# Reshaping a nanobody against a DUF3291 protein

The target was a DUF3291 domain-containing protein from Alphaproteobacteria.

Target sequence: MFDQPPGHHLAQINVAKSRFDQDDPRFAGFTGKIDAVNAVAERAPGFIWRLKSDAGNALDIQATDDPRFLINMSVWESAEALEDFVWKTIHVKVYDRKAEWFPTLDTPHMAFWWVPVGHEPSVSEGMSKLDSLRLHGPTSEAFGWESLPHVAQWRARRCG

Starting nanobody, numbered sequentially along the chain: QVQLQESGGGTVQPGGSLKLSCSAAPETTLEDYTVGWFRQAPGQEREFVAGIYVFEGFTYYADSVKGRFTISRDNAMNAVYLQMNSVKAEDTAVYYCAAARNVPNLLAAEYWDYWGQGTQVTVSS

A model of the two together, with the target as the first chain:
């Protein structure tokens, strides 16, 4: 729906509130898989960048004062590259189990926007894009998964 | 069926404060919903005032009320509040509580499924 400008890449942010504290054994299924999923992402065609701390993931990065609110951000060469990673790798198996660790949310909890090549978005930039999507619906400044080329795959899985 | 009940409306002087409440019966857990306040002055369309994703705690405000109004939740009381400070004559309206599970565009009233009956706020000297 929103065309990729020349010289730009696709950024994405998603947020979730976990059911459990990070050290809870019931969360170990998620935390035990994230490093493998991130390694697959970094080797996926079209991967550019992902949000991480010195620990190598984003689990200890706080967008709010609630430690159960988790944030993930990444940058990809195109929407197709991101979608191939999300739906055609082991990521889909973790995504299909997300309700075990995170409540199912019906509200907008992910946003996409274009960044110039070489730009690594900050947490505050990503959160502002999600805010824009929530307030205004999709625009050229920030849009949701409904504006991506393979909307049917996203729609089929948004309840999980 | 979600049934919402507003309370706390009344008359307040310019510069004063008022607190509105929106509650639901115990069978409706507001934490599962997006809850918001809209207002409607005579001859005007309903306009968004404030919204909260009750589970997540994120809050959003219309530009006209930012810094003056605060939306908050009390999950133990199954309620959402609108604290109105520094009120102006232009805040005079019927205030409606609204709720939905999925609100893709908070500003657009058509995405809100359930509505209270409204409570009058009048700002007058």
């Amino acid at each position: 729906m929103f065309d990729q400008p020349p010289g730009h890449h696709l950024a994405q942010i998603n947020v979730a509130k976990s059911r459990f504290d990070q050290d809870d054994p019931r969360f170990a299924g998620f935390t035990g898989k994230i490093d493998a999923v991130n390694a697959v992402a970094e080797r996926a065609p079209g991967f550019i960048w992902r949000l991480k701390s010195d620990a190598g993931n984003a689990l200890d990065i706080q967008a709010t004062d609630d430690p159960r609110f988790l944030i993930n951000m990444s940058v990809w060469e195109s929407a197709e590259a991101l979608e191939d990673f999300v739906w055609k790798t082991i990521h889909v198996k973790v995504y299909d189990r997300k309700a075990e660790w995170f409540p199912t949310l019906d509200t907008p909890h992910m946003a996409f926007w274009w960044v110039p090549v070489g730009h690594e978005p900050s947490v505050s930039e990503g959160m502002s894009k999600l805010d824009s999507l929530r307030l205004h619906g999709p625009t050229s400044e920030a849009f949701g998964w409904e504006s991506l080329p393979h909307v049917a795959q996203w729609r089929a899985r948004r309840c999980g | 069926q979600v049934q919402l009940q507003e309370s706390g409306g009344g008359t307040v002087q310019p510069g004063g404060s008022l607190k509105l409440s929106c509650s639901a019966a115990p069978e409706t857990t507001l934490e599962d919903y997006t809850v918001g306040w809209f207002r409607q002055a005579p001859g005007q369309e309903r306009e968004f005032v404030a919204g909260i994703y009750v589970f997540e705690g994120f809050t959003y405000y219309a530009d006209s009320v930012k810094g003056r109004f605060t939306i908050s939740r009390d999950n133990a009381m199954n309620a959402v509040y609108l604290q109105m400070n520094s009120v102006k004559a232009e805040d005079t309206a019927v205030y409606y509580c609204a709720a939905a599970r999925n609100v893709p565009n908070l500003l657009a009233a058509e995405y809100w499924d359930y509505w209270g009956q409204g409570t009058q706020v009048t700002v007058s000297s």

All structures and outcomes described here were computed, and none has been verified by experiment.

## CDR3 and its neighbouring loops around the target's R134

The first candidate changed F to L at position 58, N to H at 105 and L to A at 106. Together these were expected to weaken the complex greatly. In the starting binder, F58 in CDR2 lay against the target's T64, F69 and M127. In CDR3, N105 hydrogen-bonded to the backbone of target H136, while L106 paired its backbone with that of target R134 and packed against R134 and L135. Shrinking both hydrophobic side chains may have cost packing, but the candidate could not be placed reliably, so its own contacts were unknown. The starting design remained the baseline.

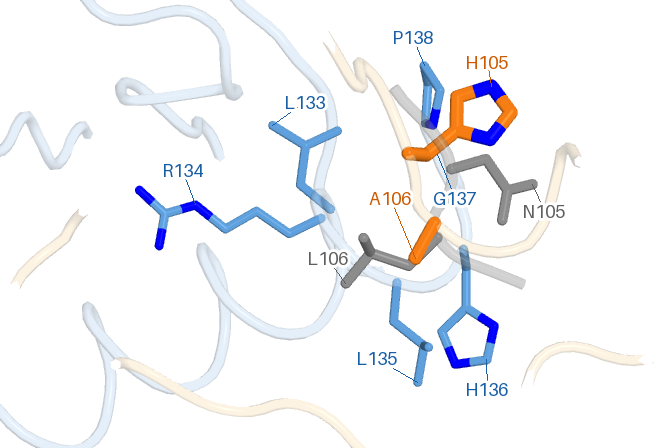
N to H at 105 and L to A at 106 beside target L133 to P138, with old side chains gray, new ones orange and target residues blue. Throughout, dashed lines are the polar contacts of just the one model drawn; the text follows the consensus of the predictions, so the two can differ.

With Y to F at position 53 and N to A at 105, the binder was expected to bind far less tightly. Its Y53 had rested on the target's T107 and R134. Phenylalanine kept the ring without the hydroxyl, and alanine removed the amide beside target H136. No trustworthy pose emerged to show whether either loss was responsible, and neither change was kept.

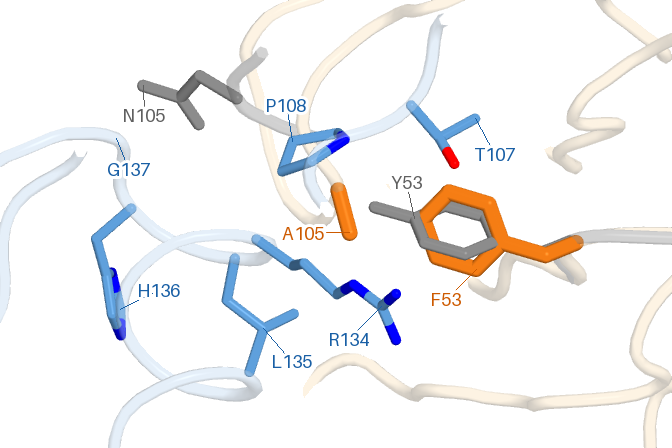
N to A at 105 and Y to F at 53, overlaid on the baseline pose near target T107, R134 and H136.

Substituting T to K at position 34 and P to F at 104 sharply reduced predicted affinity. Both binder residues had been peripheral: T34 in CDR1 grazed target T107, and P104 brushed target P108, L133, R134 and G137. There may have been too little room for the new side chains, but the binding mode was uncertain, and such light contacts did not explain so large a loss. The baseline stood.

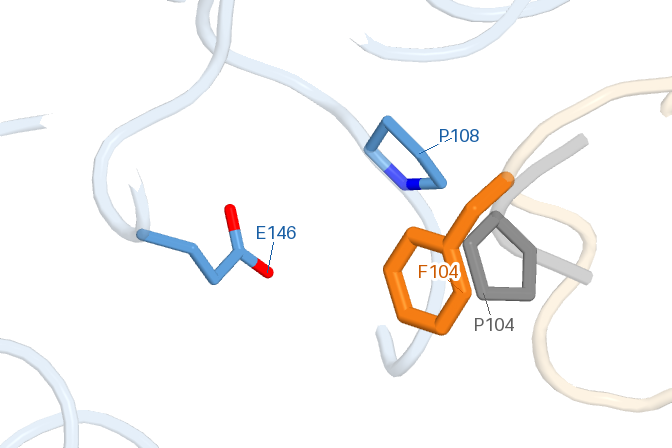
P to F at 104, with target P108 and E146.

The next candidate combined Y to F at position 53, P to G at 104 and N to G at 105, which was expected to leave the complex much weaker. It had no dependable pose and was dropped. Proline restricts a backbone and glycine frees it, so consecutive glycines may have loosened CDR3 just ahead of L106 and L107, whose backbones bonded to the target's R134 and L135. The missing hydroxyl at binder position 53, shared with the second candidate, was another possible cause.

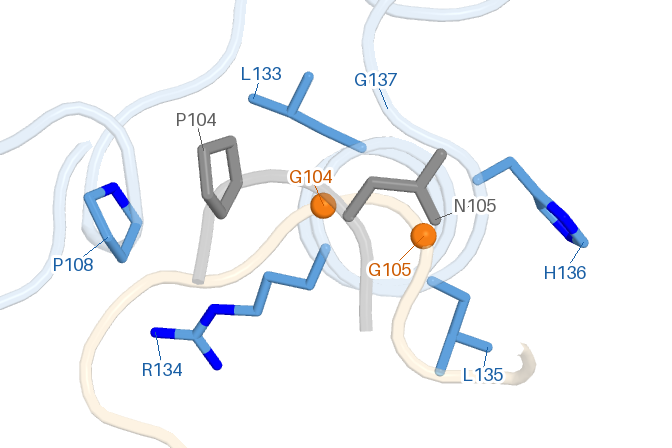
N to G at 105 and P to G at 104, alongside target P108 and L133 to G137.

With R to L at position 101, P to E at 104 and N to L at 105, much looser binding was expected. Binder R101 had lightly touched the target's D106 and T107. Removing its positive charge and adding a negative one nearby could have made the loop less suited to that aspartate, while leucine had no side-chain donor to offer target H136. Without a reliable pose these remained guesses, and the starting design was retained.

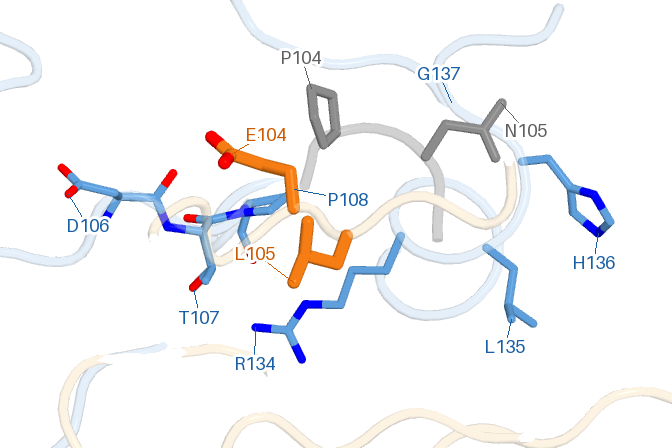
P to E at 104 and N to L at 105, superimposed on the baseline pose near target D106 to P108 and R134 to G137.

Changing N to G at position 102, P to R at 104 and A to K at 108 enhanced predicted affinity, and this candidate became the baseline. The local contacts gave no clear reason. Binder N102 had packed against target D106, whereas G102 only skimmed D106 and T107. Binder R104 sat near the target's R158, a pairing that would normally repel, and position 108 made no consistent contact before or after. Elsewhere, binder F55 now had a backbone hydrogen bond to target K17. The loop may have settled differently, or the added positive charge may have helped at a distance, but no single change could be credited.

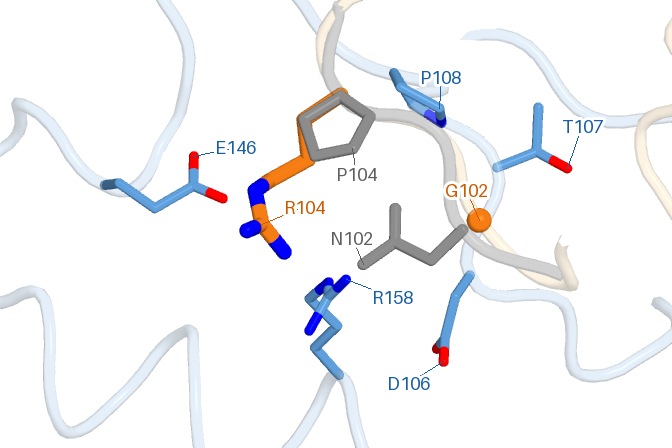
P to R at 104 and N to G at 102, with target D106, T107, P108, E146 and R158.

## The CDR2 aromatics and salt bridge

On this new baseline, Y to E at position 53, E to W at 56 and R to Y at 101 were expected to weaken the complex severely. Binder Y53 had packed against target T107, P108 and R134, and binder E56 had formed a salt bridge with that same arginine. Tryptophan could not keep the bridge, and glutamate at 53 offered a charge where a broad ring had fitted. The candidate could not be positioned with confidence and was discarded, suggesting that the ring and the acid could not simply trade places, although the change at 101 may also have contributed.

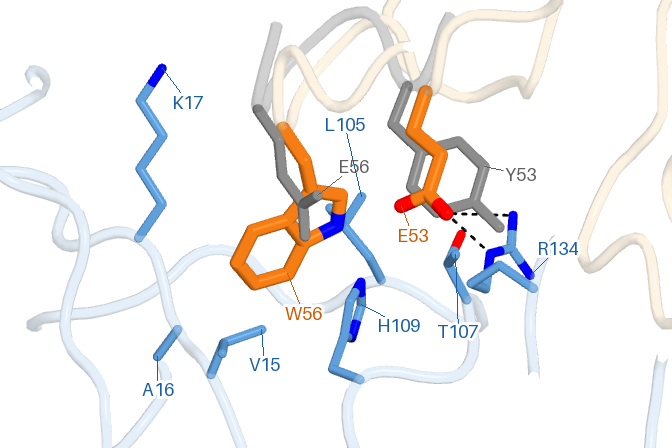
E to W at 56 and Y to E at 53, among target V15, K17, L105, T107 and R134.

With F to L at position 55, G to D at 102 and L to F at 106, the binder was expected to hold the target far less tightly. Its F55 had lain against the target's K17, P103 and L105, whose aliphatic surfaces suit a flat ring. Leucine may have covered them less well, the new aspartate may have been repelled by target D106, and a ring at binder position 106 may have crowded the backbone pairing. No convincing pose distinguished these possibilities, and nothing was carried forward.

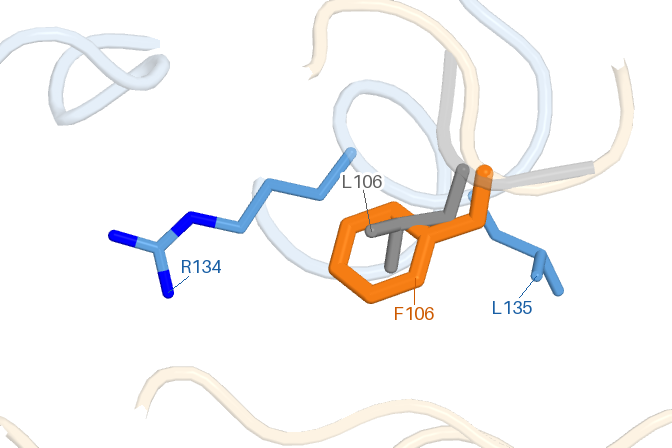
L to F at 106, next to target R134 and L135.

## The rim at the target's T107 and P108

The substitutions T to V at position 34 and V to P at 103 reduced predicted affinity, though less drastically than the earlier losses. Like the residues they replaced, binder V34 just reached target T107 and binder P103 just reached target P108. The visible difference lay further along CDR3, where N105 lost its packing against target G137. Proline may have shifted the loop, but its effect could not be separated from the valine's. The baseline was unchanged.

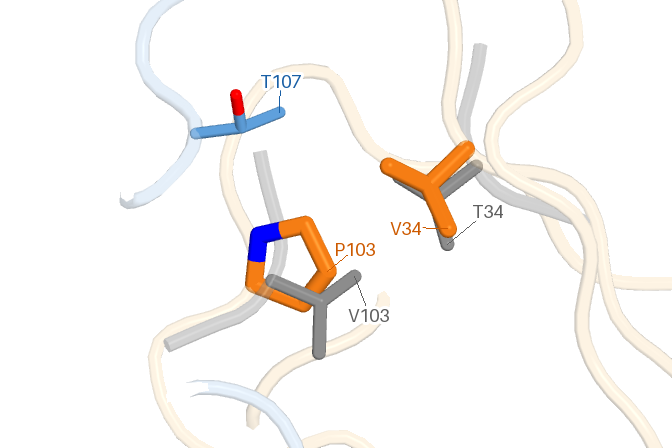
V to P at 103 and T to V at 34, near target T107.

## Along the target helix from M127 to H136

Changing Y to N at position 60, R to W at 104 and L to M at 107 was expected to destabilize the complex greatly. Binder Y60 had hydrogen-bonded to the target's D131 and R134 while packing against both and against L135. Asparagine is polar, but was probably too short to do the same work. The candidate also altered binder L107, which had rested on target L135. Any relief from removing a positive charge near target R158 was evidently insufficient. With no credible pose, the candidate was set aside.

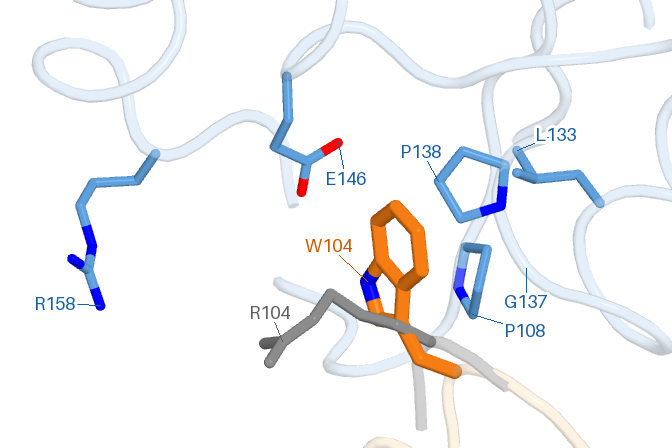
R to W at 104, with target P108, L133, E146 and R158.

With F to D at position 55, F to M at 58 and L to W at 106, binding was expected to be much weaker. Aspartate might have seemed a partner for target K17, but it could hardly replace a ring against target P103 and L105. Methionine altered the side chain facing target F69 and M127, and tryptophan added considerable bulk where the two backbones met. The resulting arrangement was too uncertain to apportion blame, and the baseline held.

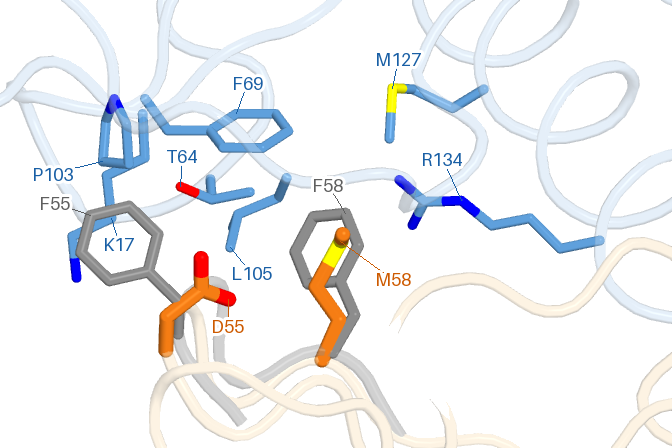
F to M at 58 and F to D at 55, laid onto the baseline pose beside target K17, T64, F69, P103, L105 and M127.

Substituting T to S at position 34, Y to E at 53 and Y to W at 60 lowered predicted affinity steeply. Serine trimmed a marginal contact with target T107, while the other changes removed both binder tyrosines around target R134. Tryptophan is aromatic and can donate a hydrogen bond, but its geometry probably could not reproduce the bonds from binder Y60 to target D131 and R134. No reliable complex was available to check this, and the changes were not kept.

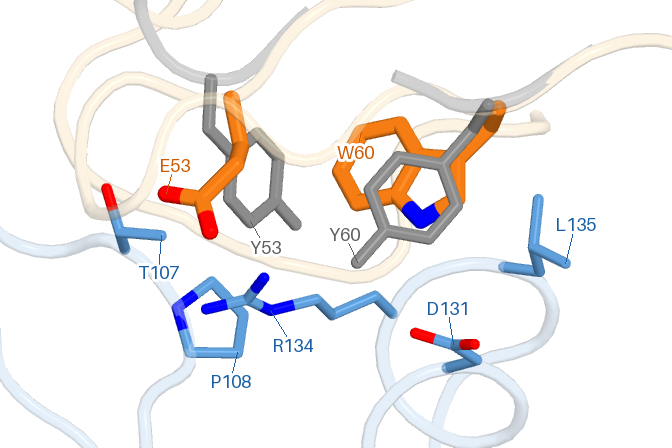
Y to W at 60 and Y to E at 53, overlaid on the baseline pose with target T107, P108, D131, R134 and L135.

Next came T to V at position 34, R to P at 104 and L to P at 107, a combination expected to weaken the complex substantially. Position 104 merely returned to its starting residue, and V34 had already appeared in a milder loss, so suspicion fell on 107. Binder L107 had both packed against target L135 and bonded to its backbone. Proline lacks a backbone NH and constrains the chain, so it could have disrupted that pairing. The pose was unresolved, and the baseline stayed.

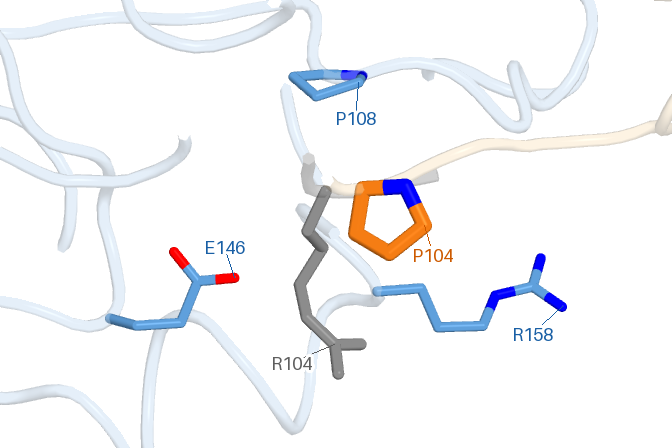
R to P at 104, with target P108, E146 and R158.

With R to S at position 101, N to F at 105 and L to F at 106, the binder was expected to bind far more loosely. Serine shortened a side chain near target D106, and adjacent rings now had to fit where CDR3 had run closely along target R134 to G137. Crowding seemed plausible, though no firm pose supported it, and the candidate was dropped. Smaller and larger replacements for binder L106 had now both accompanied large losses, hinting that leucine's shape mattered.

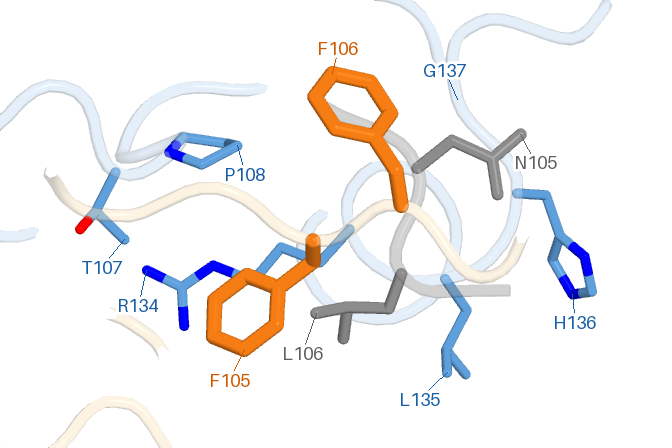
N to F at 105 and L to F at 106, superimposed on the baseline pose along target R134 to G137.

Changing F to H at position 58 and N to A at 105 enhanced predicted affinity, and both changes were kept. The contacts did not account for the gain. Binder F58 had packed against target T64, F69 and M127, whereas H58 only grazed T64, M127, D131 and R134. Binder A105 still rested on target H136, but lost the hydrogen bond and the packing against G137. A smaller, more polar ring may have suited the nearby charged residues. The same alanine had appeared in the second candidate, so that earlier loss probably involved F53 or the different CDR3 sequence around it.

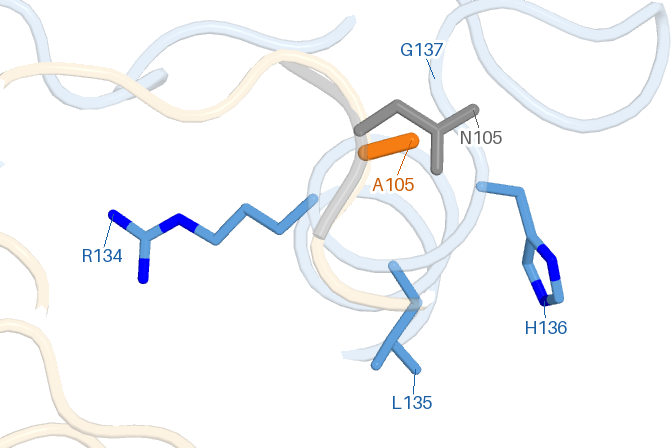
N to A at 105, beside target R134, L135, H136 and G137.

## The interface as a whole

That candidate was the best overall and was predicted to bind far better than the start, although its modelled interface was only moderately certain. It carried F to H at position 58, N to G at 102, P to R at 104, N to A at 105 and A to K at 108.

Final nanobody: QVQLQESGGGTVQPGGSLKLSCSAAPETTLEDYTVGWFRQAPGQEREFVAGIYVFEGHTYYADSVKGRFTISRDNAMNAVYLQMNSVKAEDTAVYYCAAARGVRALLKAEYWDYWGQGTQVTVSS

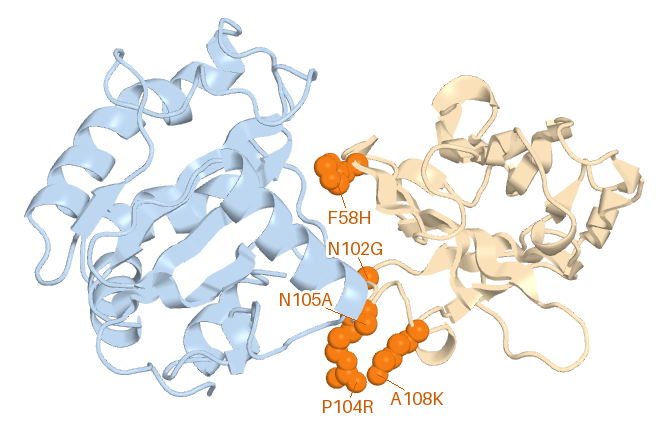
The whole final complex, with the target pale blue, the binder pale orange and side chains that differ from the start as orange spheres.

The predictions favored a binder built around the target's R134. In CDR2, that meant tyrosine at 53 to pack against it and target T107, glutamate at 56 for the salt bridge, and tyrosine at 60 to hydrogen-bond to it and target D131. Phenylalanine at 55 covered the target's K17, P103 and L105. In CDR3, leucines at 106 and 107 combined hydrophobic packing with backbone bonds to target R134 and L135. Every candidate that altered one of these positions suffered a large predicted loss, though always alongside other changes.

The predicted gains came from around this core, with histidine at binder position 58, small residues at 102 and 105, and basic residues at 104 and 108. These were favored as combinations, even with binder R73 ending up near the like charge of target K17. On this evidence, the predictions favored keeping the core intact and avoiding acids in place of the rings at 53 and 55, loss of the acid at 56 or the tyrosine at 60, a marked change of size at 106, and proline at 107.